# Design review: a minibinder for shikimate kinase

The target is shikimate kinase from Oscillospiraceae.

Target sequence: MQERAIVLSGFMGCGKTTVGKALAEALSRPFCDLDDEIARRAGMPIPRIFDALGEDIFRQLEREALGSLPSLEGFVVASGGGAFTFPDNWEAAKEHALVVFLDADFPTCYHRVKDSDRPIVRRSTPLQLEELFRSRYPLYQAHCHRTVDASPLPPQVVSSIRALL

Starting minibinder: QEERRRMKAELEELADRVEERYEEAAGDPAAQDRLNEIYKRAQWLLFELDVEEQREREREERRRRQ

Modelled complex:
């Protein structure tokens, strides 16, 4: 019997990709980054999708990528930072995956992304990023099956996820 | 400005050394918990310094417009 995908959610910089790859390795499961899949299907990097097609189209592509979760049994999946802030994405995913919220505090997330080329980071002041974090936090909490503390460094976070399994 | 830059560099170095010590402390959960706390406090202070930097830039822009 194939196991359902384990989907990691959380704010940008919470460790979804780093923790996801380490978890997949520890469980001997394949890994998928949904943002990479979106970019591959669109034929362009995520920032280009936003600039050329806009956020509405990006969100439609994201929803379509989540529709592939039934075919990702056995995978560890890193979701995009905004994916599980949308109730429709949660409703689409909750029956096909175990969604684990990586609950990292804001400074941890901030310092992992503050020098990145992500569009929202480049356009935002530090306080604007904190406000985004605060506005999204309750949505991640509402749109998951399990929560783990992700403020610790990745090996401890992987251990915490494994303890849930 | 110069003092803030020095403080950021010192806090960044502290965070780096704490991260190294954390990996070395595998198998000692109490030590890892303390190192995580130091790491989080260093990162919070670094964030506050970035906020202060942004506020100073905004004040300078307002003065030039007047």
């Amino acid at each position: 019997m194939q196991e359902r995908a384990i989907v990691l959610s959380g704010f940008m910089g919470c460790g979804k990709t780093t923790v996801g790859k380490a978890l997949a390795e520890a469980l001997s499961r394949p890994f998928c980054d949904l943002d990479d899949e979106i970019a591959r299907r669109a034929g362009m990097p995520i920032p280009r999708i936003f600039d050329a097609l806009g956020e509405d189209i990006f969100r439609q592509l994201e929803r379509e990528a989540l529709g592939s979760l039934p075919s990702l049994e056995g995978f560890v999946v890193a979701s995009g930072g905004g994916a599980f802030t949308f109730p429709d994405n949660w409703e689409a995913a909750k029956e096909h995956a175990l969604v684990v919220f990586l609950d990292a505090d804001f400074p941890t997330c901030y310092h992992r992304v503050k020098d990145s080329d992500r569009p929202i980071v480049r356009r935002s002041t530090p306080l604007q990023l904190e406000e985004l974090f605060r506005s999204r936090y309750p949505l991640y909490q509402a749109h998951c099956h399990r929560t783990v503390d992700a403020s610790p460094l990745p090996p401890q976070v992987v251990s915490s996820i494994r303890a849930l399994l | 400005q110069e003092e803030r830059r020095r403080m950021k560099a010192e806090l960044e170095e502290l965070a780096d050394r704490v991260e190294e010590r954390y990996e070395e402390a595998a198998g000692d959960p109490a030590a890892q918990d303390r190192l995580n706390e130091i790491y989080k406090r260093a990162q919070w202070l670094l964030f506050e310094l970035d906020v202060e930097e942004q506020r100073e830039r905004e004040r300078e822009e307002r003065r030039r417009r007047q």

Nothing here was tested at the bench: all structures and effects on binding are predictions from a model.

## 1. F47E

The binder's F47, on its second helix, lies against the target's F106, Y110, P126 and E130, and its backbone forms a hydrogen bond to the target's H111. The mutant replaces it with glutamate.

Predicted binding is weaker, and the starting design remains the running best. The mutant cannot be placed on the target with confidence, so its contacts are unknown. A likely explanation is that this largely nonpolar patch suits an aromatic ring, whereas a carboxylate would have to shed water and sit near the like charge of the target's E130.

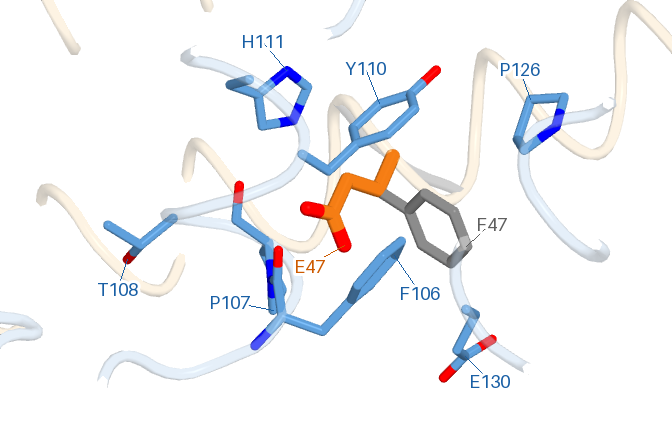
F47E laid onto the starting design's pose, with the old side chain in gray, the new one in orange and the target's F106, P107, T108, Y110, H111, P126 and E130 in blue. Each close-up shows one of several predicted models, with close polar atoms joined by dashes; some don't hold up in repeat predictions, and the text doesn't count them.

## 2. R21A and A42V

This mutant shortens R21 on the binder's first helix to alanine and enlarges A42 on its second helix to valine. Neither original residue keeps up any contact with the target.

The pair is expected to enhance affinity, and both mutations are carried forward in the new running best. A21 and V42 also stay clear of the target, so the contacts do not explain the gain. The effect may lie within the binder, since alanine favors a helix and valine could fill space between the helices. Neither mutation is tested alone, so neither can take the credit.

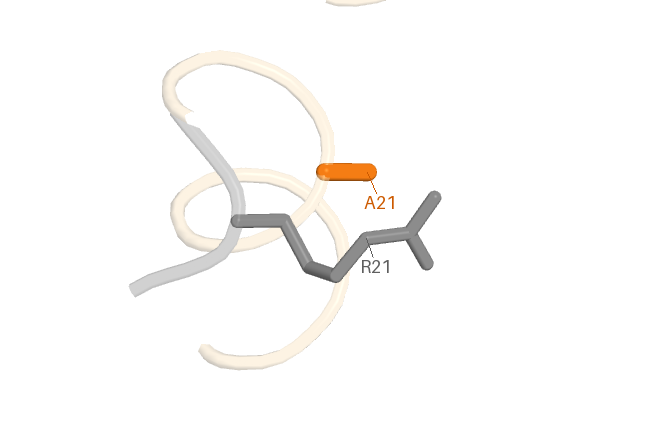
R21A, with no target residue near enough to be drawn.

## 3. L46N

L46, on the binder's second helix, only grazes the target's H111. Here it becomes asparagine, a polar residue of similar size.

Predicted binding is weaker than for the running best, and the mutation is dropped. N46 brushes the target's K114 instead. Elsewhere, the binder's E12 gains a salt bridge with K114, its Y22 meets the target's P155, and its N36 forms a hydrogen bond to the backbone of the target's L153. The binder's K8 also moves away from the like charge of K114. These apparent benefits come with the loss of the hydrogen bond from the binder's Q43 backbone to H111, which may be the more important change.

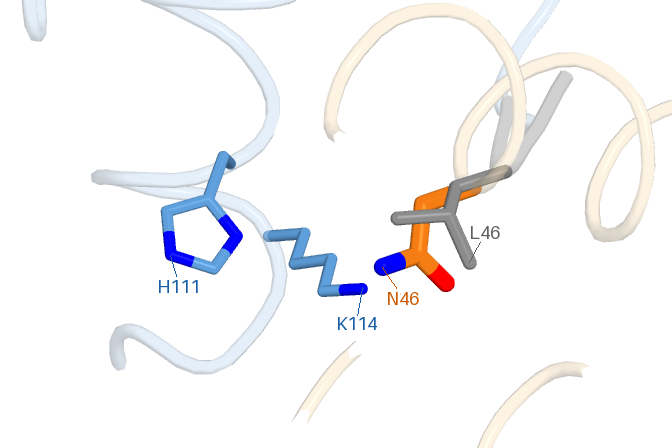
L46N beside the target's H111 and K114.

## 4. L46V

The same leucine, with its light touch on the target's H111, now becomes valine, which is still nonpolar but shorter and branched closer to the backbone.

This mutation is expected to reduce affinity, so L46 stays. V46 makes only glancing contact with the target's K114. The binder's E12 picks up a salt bridge with K114 while its D50 loses one, and the bond between the binder's Q43 backbone and H111 disappears again. Nonpolar character alone seems insufficient: leucine's shape may help hold this stretch of helix in position against the target.

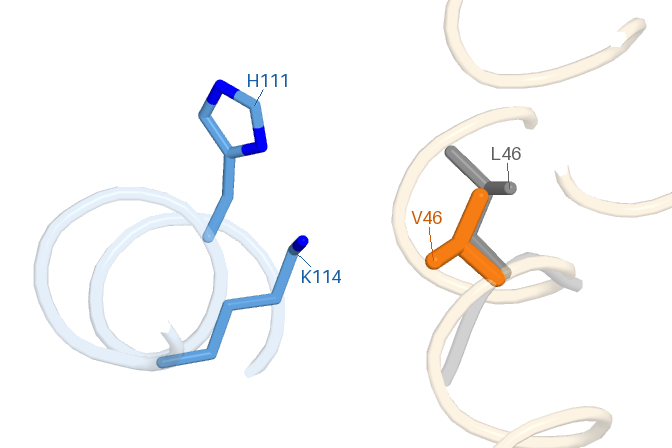
L46V with the target's H111 and K114.

## 5. L46S

Serine, small and polar, takes the place of the binder's L46 at the fringe of the target's H111.

The running best is kept, because the mutant's predicted binding is weaker. S46 just reaches the target's K114, and the binder's K8 is no longer near that lysine. Asparagine, valine and serine differ in chemistry, yet each costs the hydrogen bond from the binder's Q43 backbone to H111. This suggests that leucine acts indirectly in this design, by supporting the arrangement around Q43.

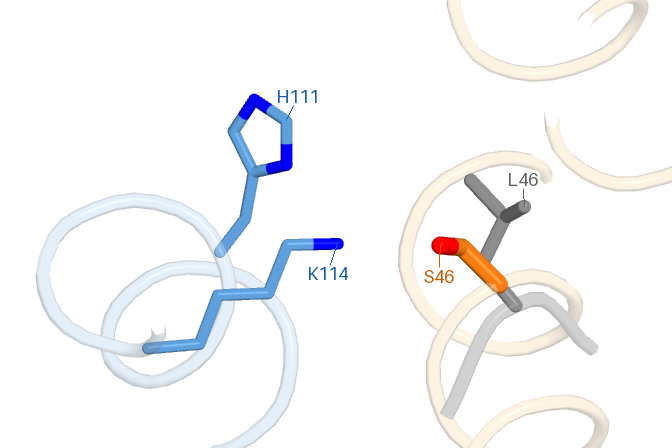
L46S next to the target's H111 and K114.

## 6. Q43A

Q43, on the binder's second helix, rests against the target's P107 and H111 and hydrogen-bonds to H111 through both its side chain and its backbone. The mutant trims it to alanine.

Predicted binding is stronger, and Q43A joins R21A and A42V in the running best. A43 keeps the contact with P107 and gives up those with H111. Along the first helix, the binder's E12 forms a salt bridge with the target's K114, though it also nears the like charge of the target's D115, and the binder's K8 moves away from K114. The binder's Y22 gains contact with the target's P155 and loses a hydrogen bond to Q156, while the binder's D50 loses its salt bridge with K114.

Giving up hydrogen bonds can evidently be a good trade. Glutamine may crowd this spot, where a methyl group could let the helix settle more comfortably against the proline.

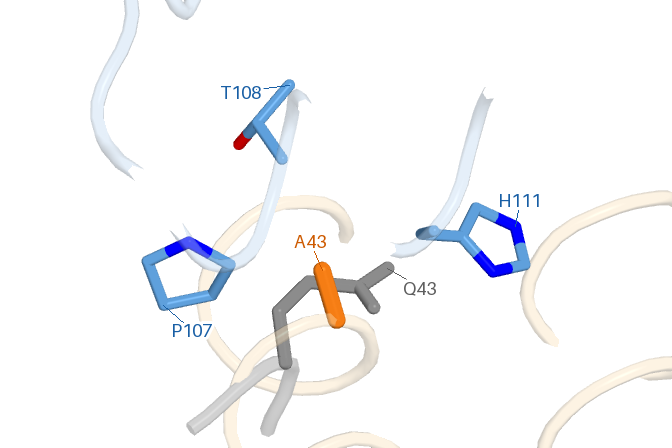
Q43A facing the target's P107, T108 and H111.

## 7. L46S with A43 in place

The binder's L46 still makes only marginal contact with the target's H111. Serine is tried again, this time in the design carrying Q43A.

Predicted binding is essentially unchanged, and the running best retains leucine. S46 lightly touches the target's H111 and K114, with no other contacts changing. The mutation that was costly alongside Q43 is tolerated alongside A43, perhaps because the hydrogen bond it disturbed is already gone. A result at one position can depend on the residue a helical turn away.

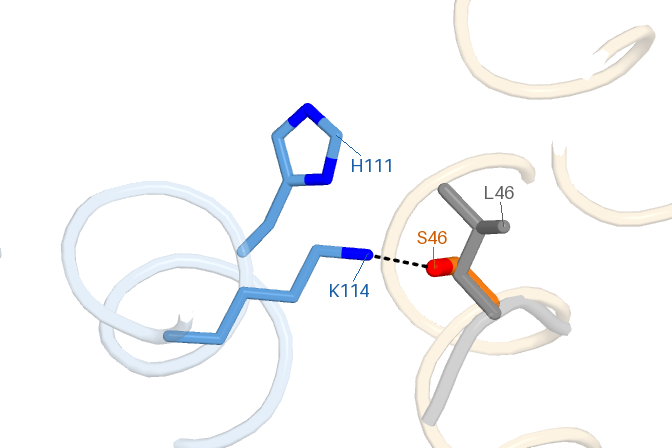
L46S in the Q43A design, with the target's H111 and K114.

## 8. Y39W

In the running best, Y39 on the binder's second helix spans the target's H111 and L153. Tryptophan puts a larger ring system in its place.

The mutation is expected to reduce affinity and is not kept. W39 holds on to H111 and meets the target's T108, but leaves L153. Hydrogen bonds are lost toward both ends of the interface: from the binder's Y22 to the backbone of the target's Q156, and from the binder's Q54 to the target's T125 and the backbone of L127. Such scattered losses suggest that the bulkier ring shifts the whole binder.

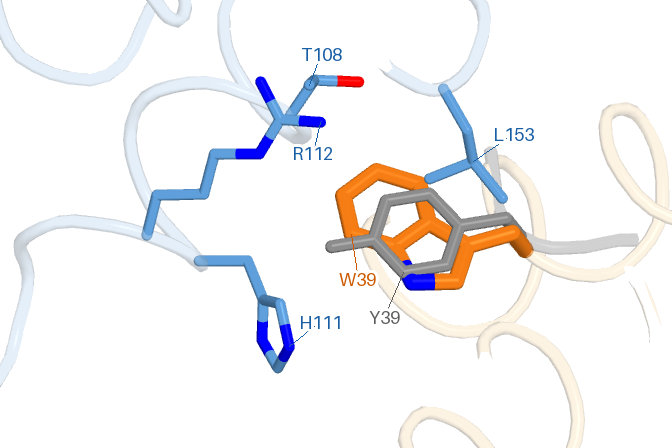
Y39W among the target's T108, H111, R112 and L153.

## 9. E19R

E19, on the binder's first helix, lies against the target's L153. Arginine reverses the charge and lengthens the side chain.

Predicted binding is weaker, so glutamate stays. R19 only skims the target's H111 and L153. The binder's Y39 also loses L153, and its Y22 loses the hydrogen bond to the backbone of the target's Q156. The longer side chain probably disturbs the group of binder residues gathered around L153, although this mutant cannot separate the effect of size from that of charge.

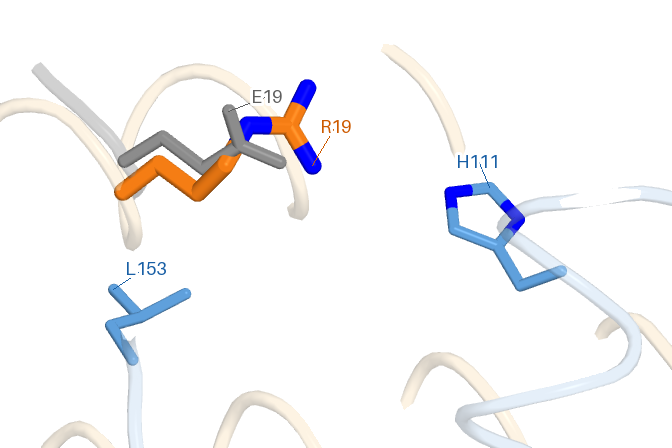
E19R near the target's H111 and L153.

## 10. K40Y and D50F

Two charged residues on the binder's second helix become aromatic. K40 touches the target's S151, while D50 forms a hydrogen bond to the target's Y110 and lies against both Y110 and P126.

Predicted binding is far weaker, and both mutations are discarded. No reliable bound arrangement emerges for this mutant. Phenylalanine cannot make aspartate's hydrogen bond to Y110, and either new ring could be too large for its site. These are plausible causes, but the loss cannot be assigned to one mutation.

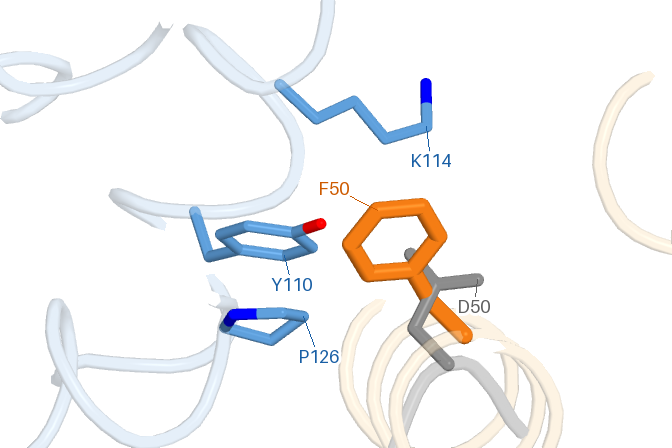
D50F with the target's Y110, K114 and P126.

## 11. W44D

W44, on the binder's second helix, leans on the target's P107. The mutant exchanges this large aromatic residue for a small acidic one.

The exchange is expected to enhance affinity, and D44 is carried forward in the running best. Aspartate still touches P107, but it sits close to the like charge of the target's D105, and the binder's Y22 loses its hydrogen bond to the backbone of the target's Q156. These contacts do not account for the improvement. One possibility is that P107 needs only a short side chain, and that much of the tryptophan was left exposed to water.

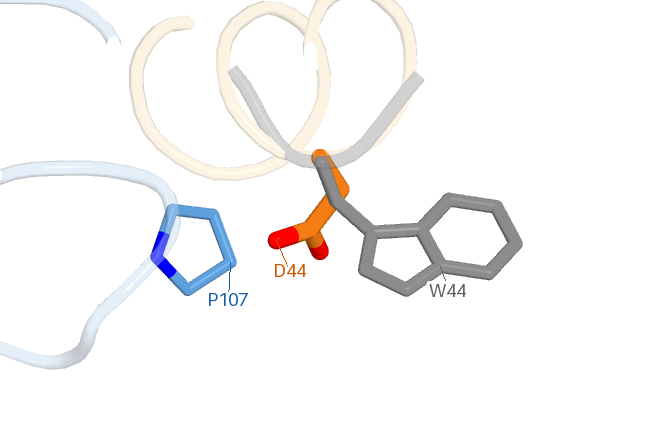
W44D against the target's P107.

## 12. E37A and D44Y

Both positions lie on the binder's second helix. E37, which has no lasting contact with the target, becomes alanine. D44, which touches the target's P107 near D105, becomes tyrosine.

With both mutations, predicted binding is weaker, and the running best stands. A37 remains away from the target, while Y44 contacts P107 and removes the like-charge pairing with D105. The result fits the idea that a large ring is unhelpful at position 44, but E37A could also be responsible, for example by removing a stabilizing interaction within the binder.

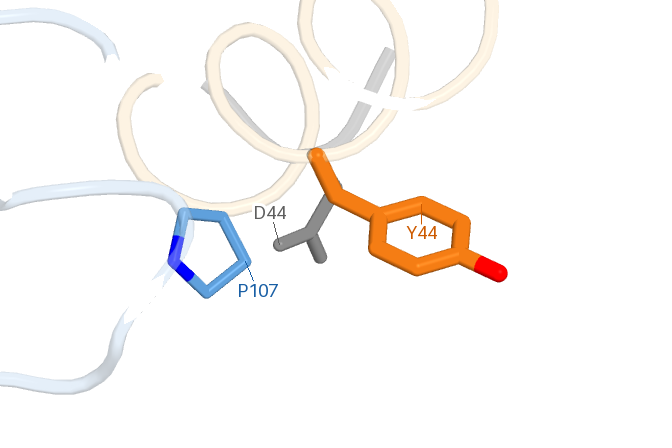
D44Y beside the target's P107.

## 13. D50Y and Q54H

The binder's D50 hydrogen-bonds to the target's Y110 and touches Y110 and P126. One turn along the helix, the binder's Q54 lies over the target's T125, P126 and L127, with hydrogen bonds to T125 and the L127 backbone. They become tyrosine and histidine, respectively.

This pair is expected to reduce affinity greatly, and neither mutation is kept. Y50 contacts Y110 and the target's K114, but loses the hydrogen bond and P126. H54 retains T125 and P126 but makes no hydrogen bonds and leaves L127. The binder's D44 also comes off the target's P107. The rings probably cannot reproduce the polar geometry at this end of the interface. Both mutants with an aromatic residue at position 50 fare badly, though each includes a second mutation.

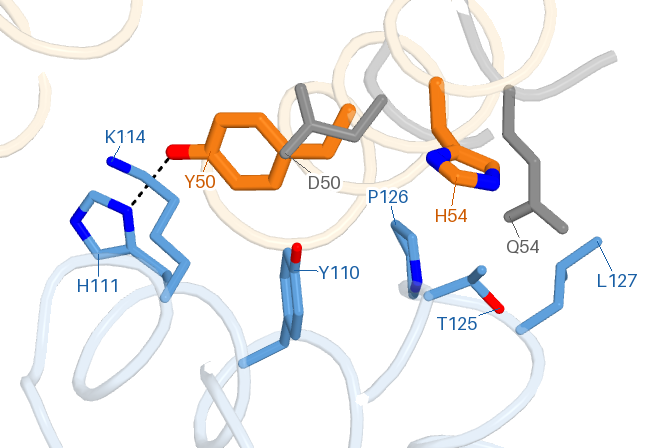
D50Y and Q54H with the target's Y110, H111, K114, T125, P126 and L127.

## 14. D33N

D33, early in the binder's second helix, has no regular partner on the target. Asparagine keeps its shape and removes its charge.

Expected affinity stays about the same, and the running best keeps D33. N33 makes only a faint contact with the target's Q156. The position seems too peripheral for this change of charge to matter.

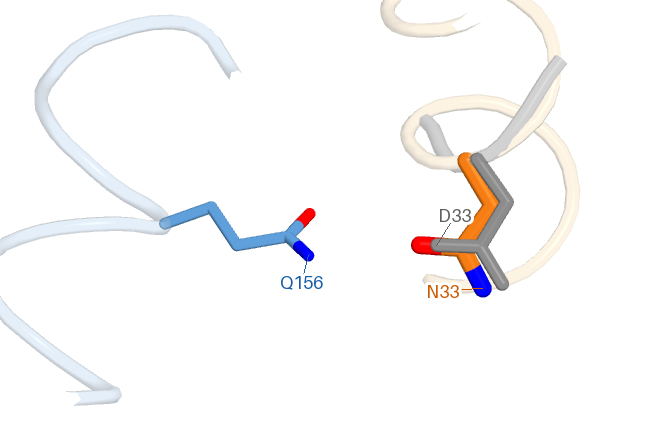
D33N near the target's Q156.

## 15. A43Q

The binder's A43 rests on the target's P107. This mutant restores the original glutamine in the design that now carries D44.

Predicted binding is far weaker, so alanine is retained. Q43 touches the target's P107, T108 and H111 and regains a hydrogen bond to H111. However, the binder's Y39 loses H111 and its D44 loses P107. Glutamine appears to make its own contacts at its neighbors' expense. The single mutation has now been tested in both directions, and both comparisons support a small residue here.

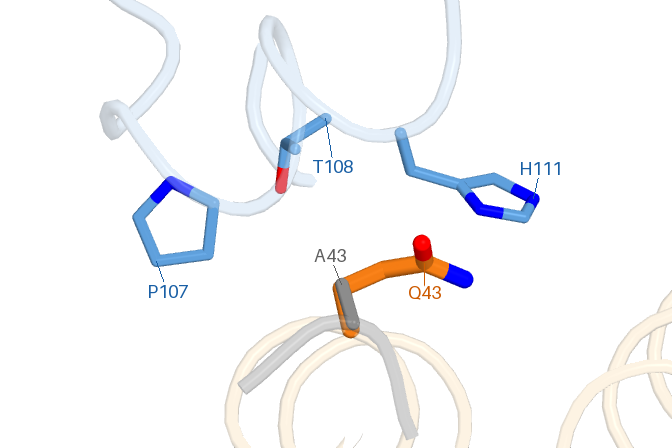
A43Q facing the target's P107, T108 and H111.

## 16. Q54N

The binder's Q54 covers the target's T125, P126 and L127 and hydrogen-bonds to T125 and the backbone of L127. Asparagine offers the same amide on a side chain one carbon shorter.

Shortening it is expected to reduce affinity, and Q54 stays. N54 still touches T125 and P126, but the hydrogen bonds and the contact with L127 are gone. The binder's D50 also loses P126. Reach and geometry seem to matter here, since asparagine, like histidine before it, is capable of hydrogen bonding yet fails to make glutamine's bonds.

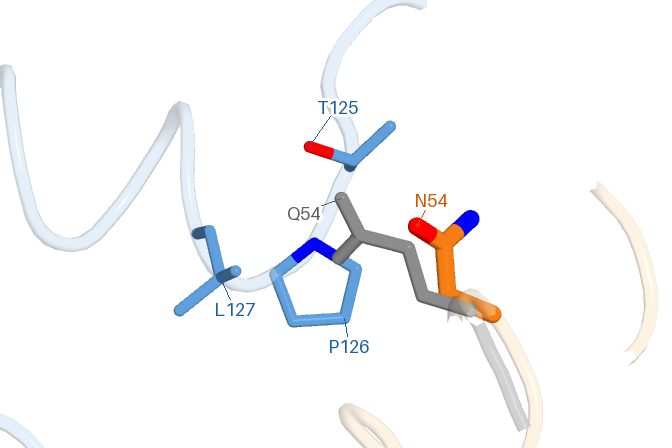
Q54N with the target's T125, P126 and L127.

## 17. I38M

I38, on the binder's second helix, makes no sustained contact with the target. It becomes methionine, which is also nonpolar but unbranched and more flexible.

Predicted binding is little different, and the running best is unchanged. M38 stays off the target too. The binder can probably accommodate either side chain without altering the face it presents.

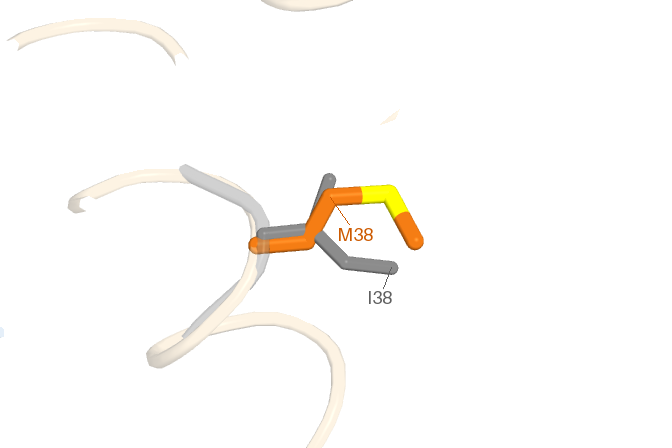
I38M, with no target residue within drawing range.

## The final design

The best design overall is the mutant from trial 11, which carries R21A, A42V, Q43A and W44D. Its predicted binding is far stronger than that of the starting design, and its interface is modelled with confidence.

Final sequence: QEERRRMKAELEELADRVEEAYEEAAGDPAAQDRLNEIYKRVADLLFELDVEEQREREREERRRRQ

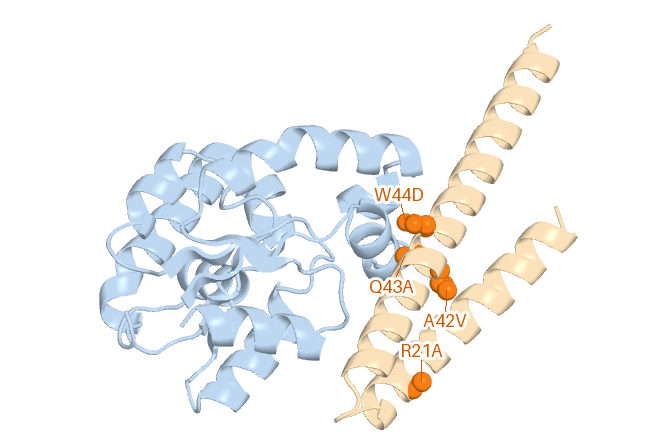
The whole final complex, with the target in pale blue, the binder in pale orange and the side chains that differ from the start as orange spheres.

## What this target wants from a binder

The predictions favor a helix with F47 on the patch formed by the target's F106, Y110, P126 and E130, and they disfavor glutamate at that position. Further along, the binder's Q54 has the length to hydrogen-bond to the target's T125 and L127 backbone, which asparagine lacks. The binder's D50 supplies a hydrogen bond to the target's Y110, and its V51, never varied, rests on the target's L127. Aromatic residues at position 50 look risky, although they appear only in double mutants.

Opposite the target's P107, the predictions favor short side chains. Alanine over glutamine at binder position 43 is the best-supported choice, and aspartate is preferred to tryptophan at position 44 despite the target's nearby D105. Leucine is a safe choice at position 46, where serine is tolerated with A43 but not with Q43.

At the other end, the binder's E19, Y22 and Y39 gather around the target's L153, and its N36 bonds to that residue's backbone. Y39 also reaches the target's H111 and hydrogen-bonds to R112. Enlarging this group with R19 or W39 is predicted to weaken binding. The final model also has salt bridges from the binder's E12 to the target's K114 and from the binder's K40 to the target's D105, though neither is tested in isolation.

Away from the interface, the predictions favor keeping A21 and V42 together and are indifferent to D33N and I38M. Overall, they favor side chains that fit without displacing their neighbors, even when a larger residue would add contacts of its own.